Interviewer: The target is an oxidoreductase FAD/NAD(P)-binding domain-containing protein from Bilateria, with this sequence: MSQYLMNIPRDQYIDVRGPSGNLHYKGLGVFDIKPDESSPAQKYTAKFVNMICGGSGITPMFQLLSYILSNDKDMTRLSLVFANNSEGDILLRDELDAYTTKFPNQLRVWYVVKEPPANWTYSSGYVTESVLSEHLYPPGNDTLVLLCGPAPMVEFACYPNLAKLNYARNRIFAY

The starting design is a 67-residue minibinder: DEAVIDAVVAAIMAHLPVTGPDYDGALRAARRVYRENKGSLSPATQAEIERKLVTLERLRDEYERAQ

Co-folded model of the target and the binder:
Amino acid sequence: MSQYLMNIPRDQYIDVRGPSGNLHYKGLGVFDIKPDESSPAQKYTAKFVNMICGGSGITPMFQLLSYILSNDKDMTRLSLVFANNSEGDILLRDELDAYTTKFPNQLRVWYVVKEPPANWTYSSGYVTESVLSEHLYPPGNDTLVLLCGPAPMVEFACYPNLAKLNYARNRIFAY
Amino acid sequence: DEAVIDAVVAAIMAHLPVTGPDYDGALRAARRVYRENKGSLSPATQAEIERKLVTLERLRDEYERAQ
């Protein structure tokens, strides 16, 4: 399994932990993921990675997307839906907006804020079916969905709306 | 029936910002929407909303244990 991680001395992947188990990105669209704590890691390949996060849940998503975008051989396409209470709460917004400018064909970012300011051009409220339908890459054997955020967002918004949109449960992983 | 489910979810999410969740407020708001509409809902819709309320109670309990 060949993989590279810029500035990592030994391992060629990023470790992330969550309720669904370990997720290791091996590069070039290849993931090793434990579907649950009691299962061995399995290989997943994706051309499209959809990320849905809220608040500080941006941290693992930013690590992953930065790693992917730093490698010009990694053609994985990324979509991020990033939920916050207000515009002022959006962590790493300057960095994310700079990435979308630098990599417009590889990264898309869509913000959702509960209490929008005047003249807000992104979405307001919470992560709805229509937000996901408009901004995520469609379901398929080459698409993964990664979730990181408050449990209510994951339980009441993400899983139910992804199910309505026919994303396969076995290709959705929560941190 | 779908419109009522959507209203229950909206009431829940209105009290659960990304930070600073108010689970008691969410439960009160969702229960009020449910109570006001229960008589007009199919048994299947009633069961679906009741499962959402049970999930919300579980998440509150898990949050309180983590504090």

What is the site like?

Designer: It includes a largely nonpolar stretch of the target, P150, A151, P152, M153 and F156, with charges at E155 and K164. Strands and loops contribute G54, A83, N84, N85, K114 and Y126. All structures and outcomes here are computed predictions, unchecked by experiment.

Interviewer: What does M13G do, in the binder's first helix?

Designer: It is predicted to impair binding. Neither this variant nor the starting design has a reliable placement on the target, so contacts cannot explain it. Glycine removes the side chain and tends to destabilize helices, and either effect could matter.

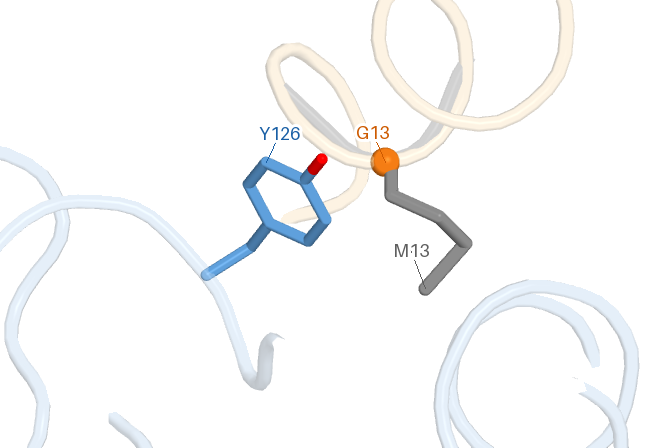
M13G near target Y126, with the old binder laid onto the new pose, the old side chain in gray, the new residue in orange and the target's in blue. The close-ups each come from a single predicted structure, whose polar contacts are dashed; the text follows the consensus of the predictions, so the two can differ.

Interviewer: And E2Q, near the start of that helix?

Designer: The modelled interaction gets weaker. Glutamine keeps roughly the shape of glutamate without its negative charge, so the charge may be useful, although the binder's position is uncertain with either residue.

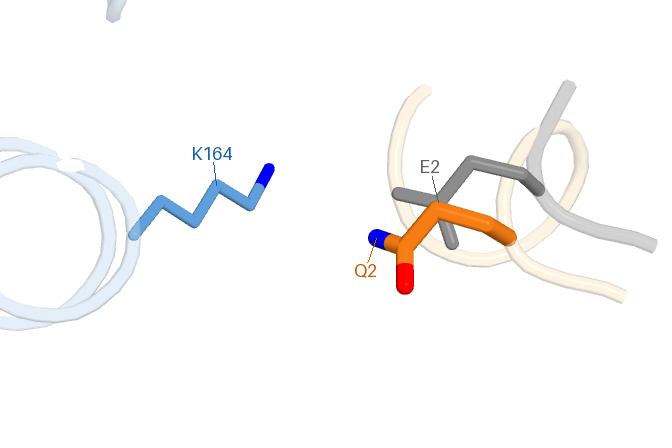
E2Q shown with target K164.

Interviewer: How does D6E compare, a turn further along?

Designer: This replacement is also predicted to diminish binding. The charge stays and the side chain grows by one carbon, which hints that reach matters here. With no dependable pose before or after, that remains a guess.

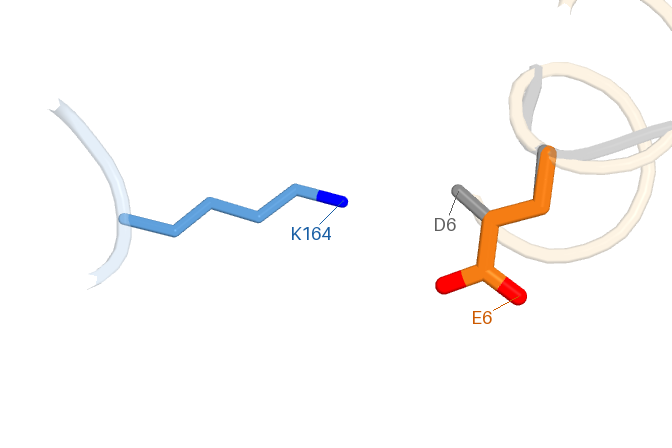
D6E and target K164, with the old binder laid onto the new pose.

Interviewer: What about Y23F, in the second helix?

Designer: It is predicted to impair binding. The aromatic ring remains and only the hydroxyl goes, but neither version settles on the target clearly enough to show what that group does.

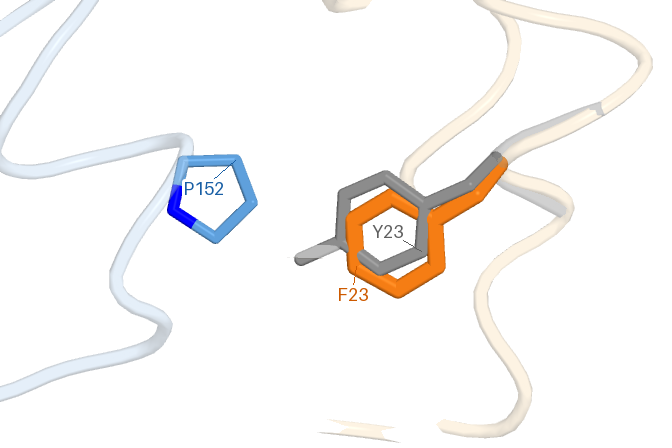
Y23F shown with target P152.

Interviewer: What happens at position 13 with M13F?

Designer: Predicted binding is essentially unchanged, so the starting sequence remains the working design. The placement is still unresolved. Phenylalanine may preserve nonpolar bulk that methionine supplies and glycine lacks.

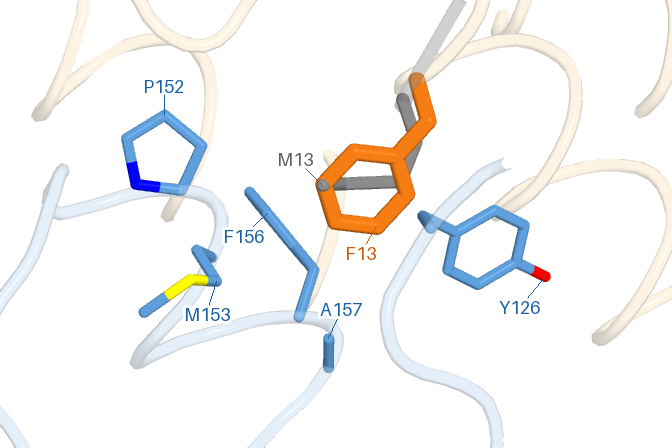
M13F among target Y126, P152, M153, F156 and A157.

Interviewer: And L59F, in the third helix?

Designer: The modelled interaction gets far stronger, and this variant becomes the working design. The binder now takes a well-defined position, with F59 resting against target A151, P152, E155 and F156. An aromatic ring offers a broad nonpolar face to the target's proline and phenylalanine, and it probably covers this helical patch better than the shorter leucine can.

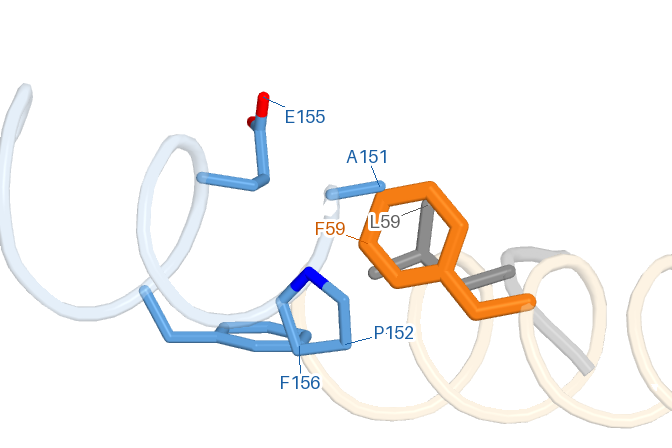
L59F with target A151, P152, E155 and F156.

Interviewer: With F59 in place, what does G20D do?

Designer: It is predicted to boost binding, and it is carried forward. Position 20 lies in the loop between the first two helices and makes no lasting contact with the target as either residue. Nearby, however, binder P17 gains contact with target N85. Aspartate is less flexible than glycine, so it may help indirectly by shaping the loop.

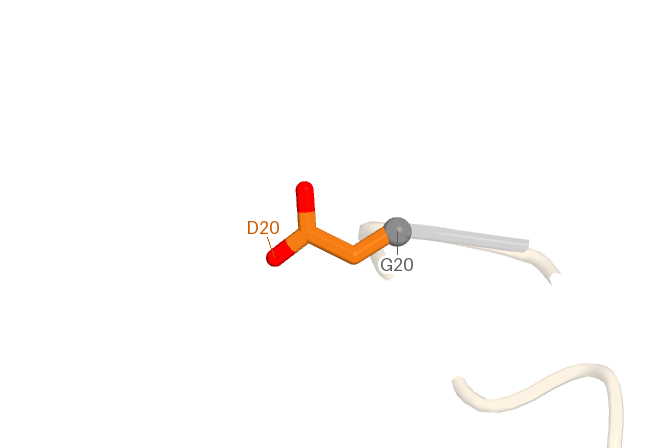
G20D in the binder's loop, with no target residue near enough to be drawn.

Interviewer: How does T19S fare, right next door?

Designer: The modelled interaction gets much weaker. In the working design, T19 hydrogen-bonds to target N85 through both backbone and side chain; with serine, the whole binder loses its defined placement. Serine keeps the hydroxyl, so the missing methyl group seems important, perhaps because a branched side chain holds the loop and the hydroxyl in position.

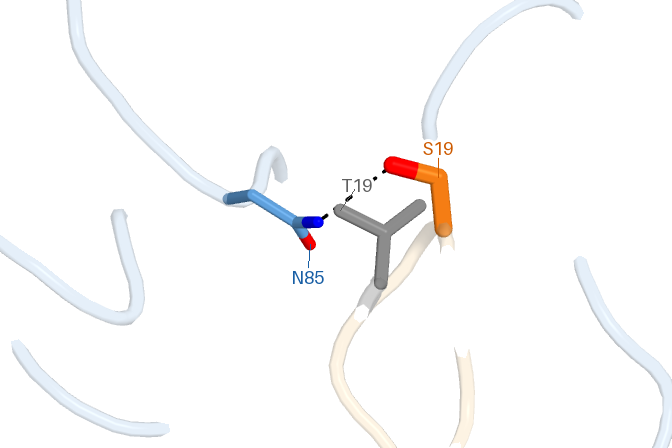
T19S shown with target N85.

Interviewer: Back in the third helix, what about F59M?

Designer: Predicted binding holds about level, and the working design keeps F59. Methionine meets the same target residues, A151, P152, E155 and F156. That suggests an aromatic ring is optional, provided a nonpolar side chain can reach across the patch.

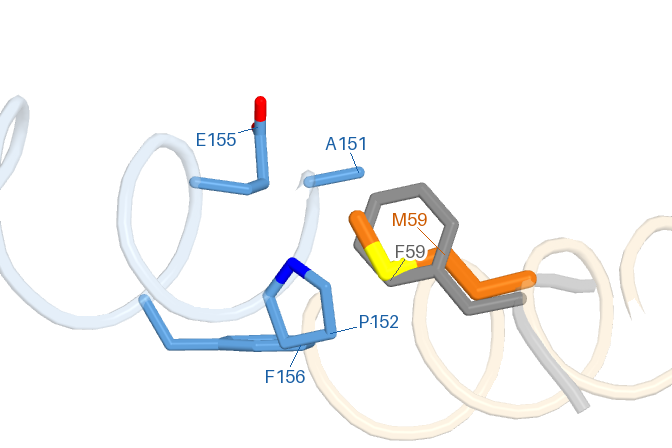
F59M with target A151, P152, E155 and F156.

Interviewer: And M13V?

Designer: It is predicted to impair binding severely. In the working design, M13 lies against target Y126, P152 and M153, whereas the valine variant has no trustworthy pose. Valine is nonpolar too, but is probably too short to span those residues, and its branching near the backbone suits a helix less well.

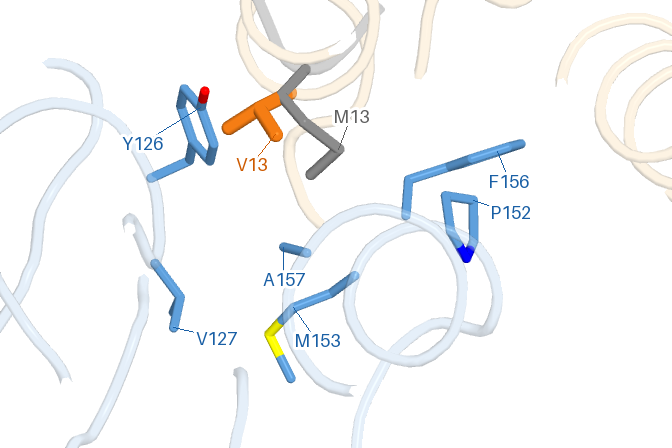
M13V laid onto the earlier design's pose, with target residues including Y126, P152 and M153.

Interviewer: What does P17A do to the loop?

Designer: It is predicted to diminish binding sharply. Proline sits snugly against target N85 and K114, which alanine only grazes. The losses spread, as binder V18 parts from target G54 and A83, and binder M13 from target P152. Proline's rigid ring probably provides a contact surface while also positioning its neighbors.

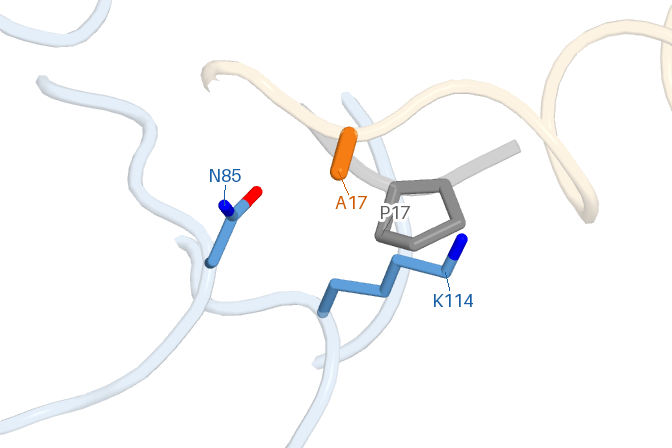
P17A with target N85 and K114.

Interviewer: How about a charged residue at 13, with M13R?

Designer: The modelled interaction becomes far weaker. Methionine's contacts with target Y126, P152 and M153 give way to an uncertain placement. Arginine has the length valine lacks, but its charge is likely costly to bury against this mostly nonpolar surface.

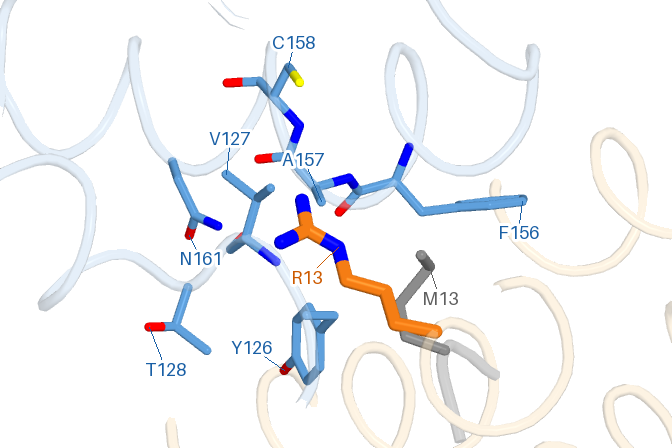
M13R laid onto the earlier design's pose, with target residues including Y126, F156 and A157.

Interviewer: What is the result of T19I?

Designer: This one is predicted to impair binding, though less than serine does. Isoleucine keeps the backbone hydrogen bond to target N85 but cannot make the side-chain one, and binder V18 loses contact with target A83. Taken together, the two variants suggest that branching helps preserve the loop's shape while the hydroxyl adds a polar contact. Threonine supplies both.

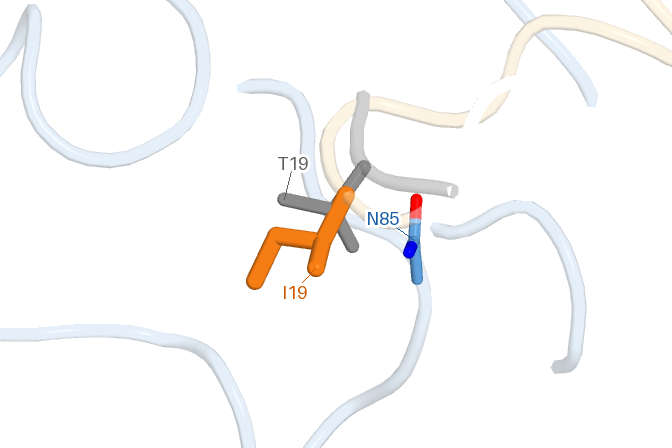
T19I shown with target N85.

Interviewer: And Y23N, in the second helix?

Designer: The modelled interaction weakens greatly. Y23 leans on target P152, and with the small, polar asparagine the binder no longer has a clear position. Losing the ring's contact with proline is a plausible cause. Since phenylalanine also falls short in the starting design, tyrosine's hydroxyl may contribute as well.

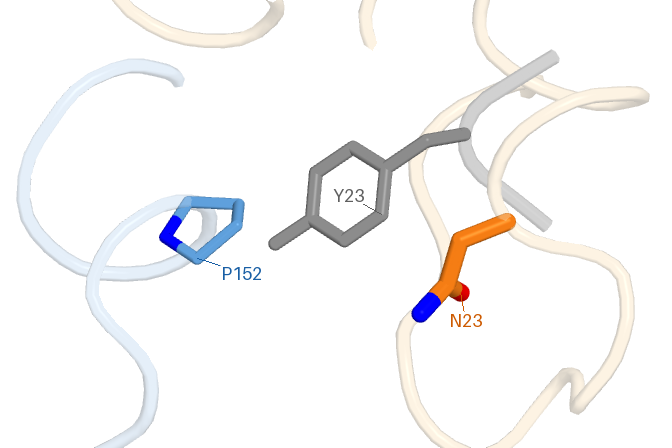
Y23N laid onto the earlier design's pose, with target P152.

Interviewer: What does I12M do, in the first helix?

Designer: It is predicted to improve binding, so it joins G20D/L59F in the working design. Both isoleucine and methionine touch target F156, and neighboring M13 actually loses its contact with target M153, so the contacts alone don't explain the gain. The flexible methionine may simply fit the F156 ring more comfortably.

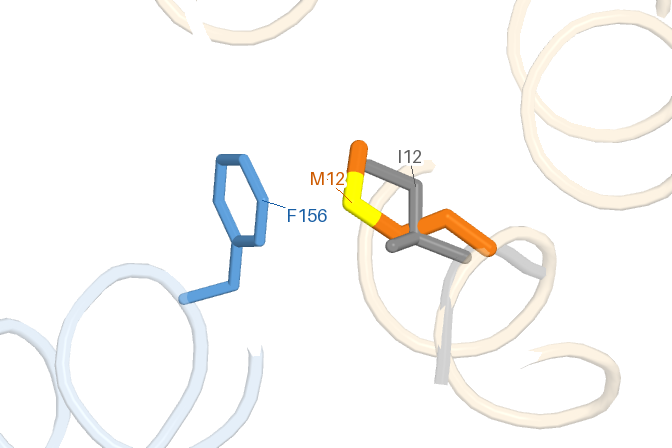
I12M shown with target F156.

Interviewer: How does T55Y fare, in the third helix?

Designer: The replacement is predicted to diminish binding greatly. Tyrosine contacts target E155 and F156 just as threonine does, which leaves the cause unclear. One possibility is crowding, because other binder side chains already gather around F156 and a large ring could disturb their fit.

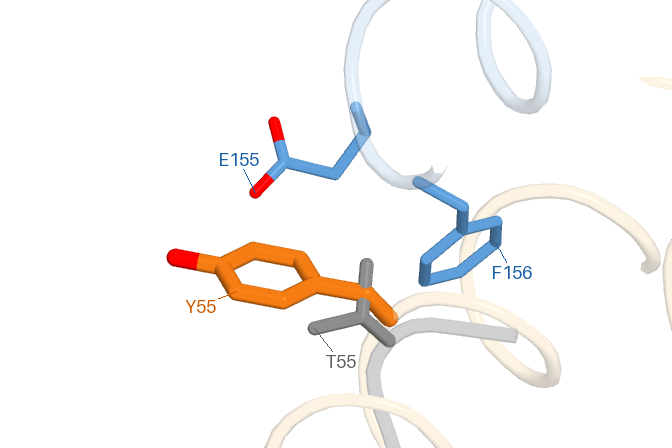
T55Y with target E155 and F156.

Interviewer: And F59L, now that M12 and D20 are present?

Designer: The modelled interaction gets far weaker, so F59 stays. Phenylalanine covers target A151, P152, E155 and F156, while leucine leaves the binder's placement in doubt again. The other retained replacements do not compensate. Because methionine is tolerated here and has a similar volume to leucine, reach and shape seem to matter more than size.

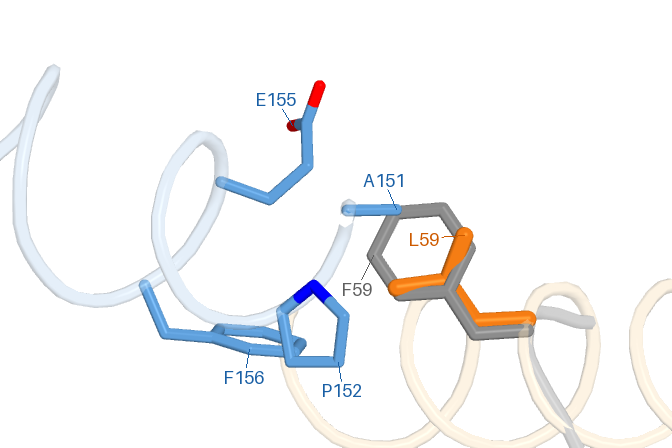
F59L with target A151, P152, E155 and F156.

Interviewer: Which design comes out best overall?

Designer: It is I12M/G20D/L59F, with a well-defined modelled interface and far stronger predicted binding than the start. Its sequence is: DEAVIDAVVAAMMAHLPVTDPDYDGALRAARRVYRENKGSLSPATQAEIERKLVTLERFRDEYERAQ

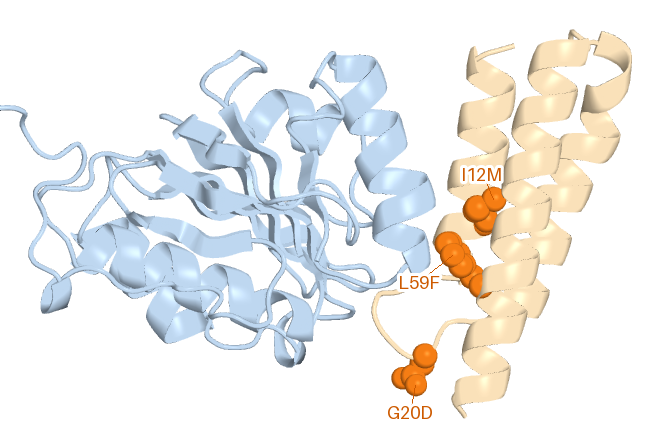
The whole complex, with the target in pale blue, the binder in pale orange and the I12M/G20D/L59F side chains as orange spheres.

Interviewer: So what does this target want from a binder?

Designer: The predictions favor close nonpolar cover for the target helix bearing P152 and F156. Binder position 59 needs a far-reaching side chain, phenylalanine or methionine. Target F156 is also surrounded by binder M12, K52, T55 and L56, with methionine preferred to isoleucine at 12. Binder L16 and Y23 cover target P152, and M13 rests on target Y126, where a sizeable nonpolar side chain appears to suit best.

They also favor a firmly shaped loop beside target N85. Binder P17 meets N85 and K114, V18 nestles against target G54, A83, N84 and P150, and both V18 and T19 hydrogen-bond to N85. Aspartate is preferred to glycine at 20, despite making no steady contact. In the first helix, A14 makes a backbone hydrogen bond to target K114, and the acidic E2 and D6 form salt bridges with target K164.

The predictions argue against leucine at 59, tyrosine at 55, and glycine, valine or arginine at 13. They favor keeping P17, T19 and Y23 and, more tentatively, E2 and D6, since even modest replacements at those positions weaken the modelled interaction.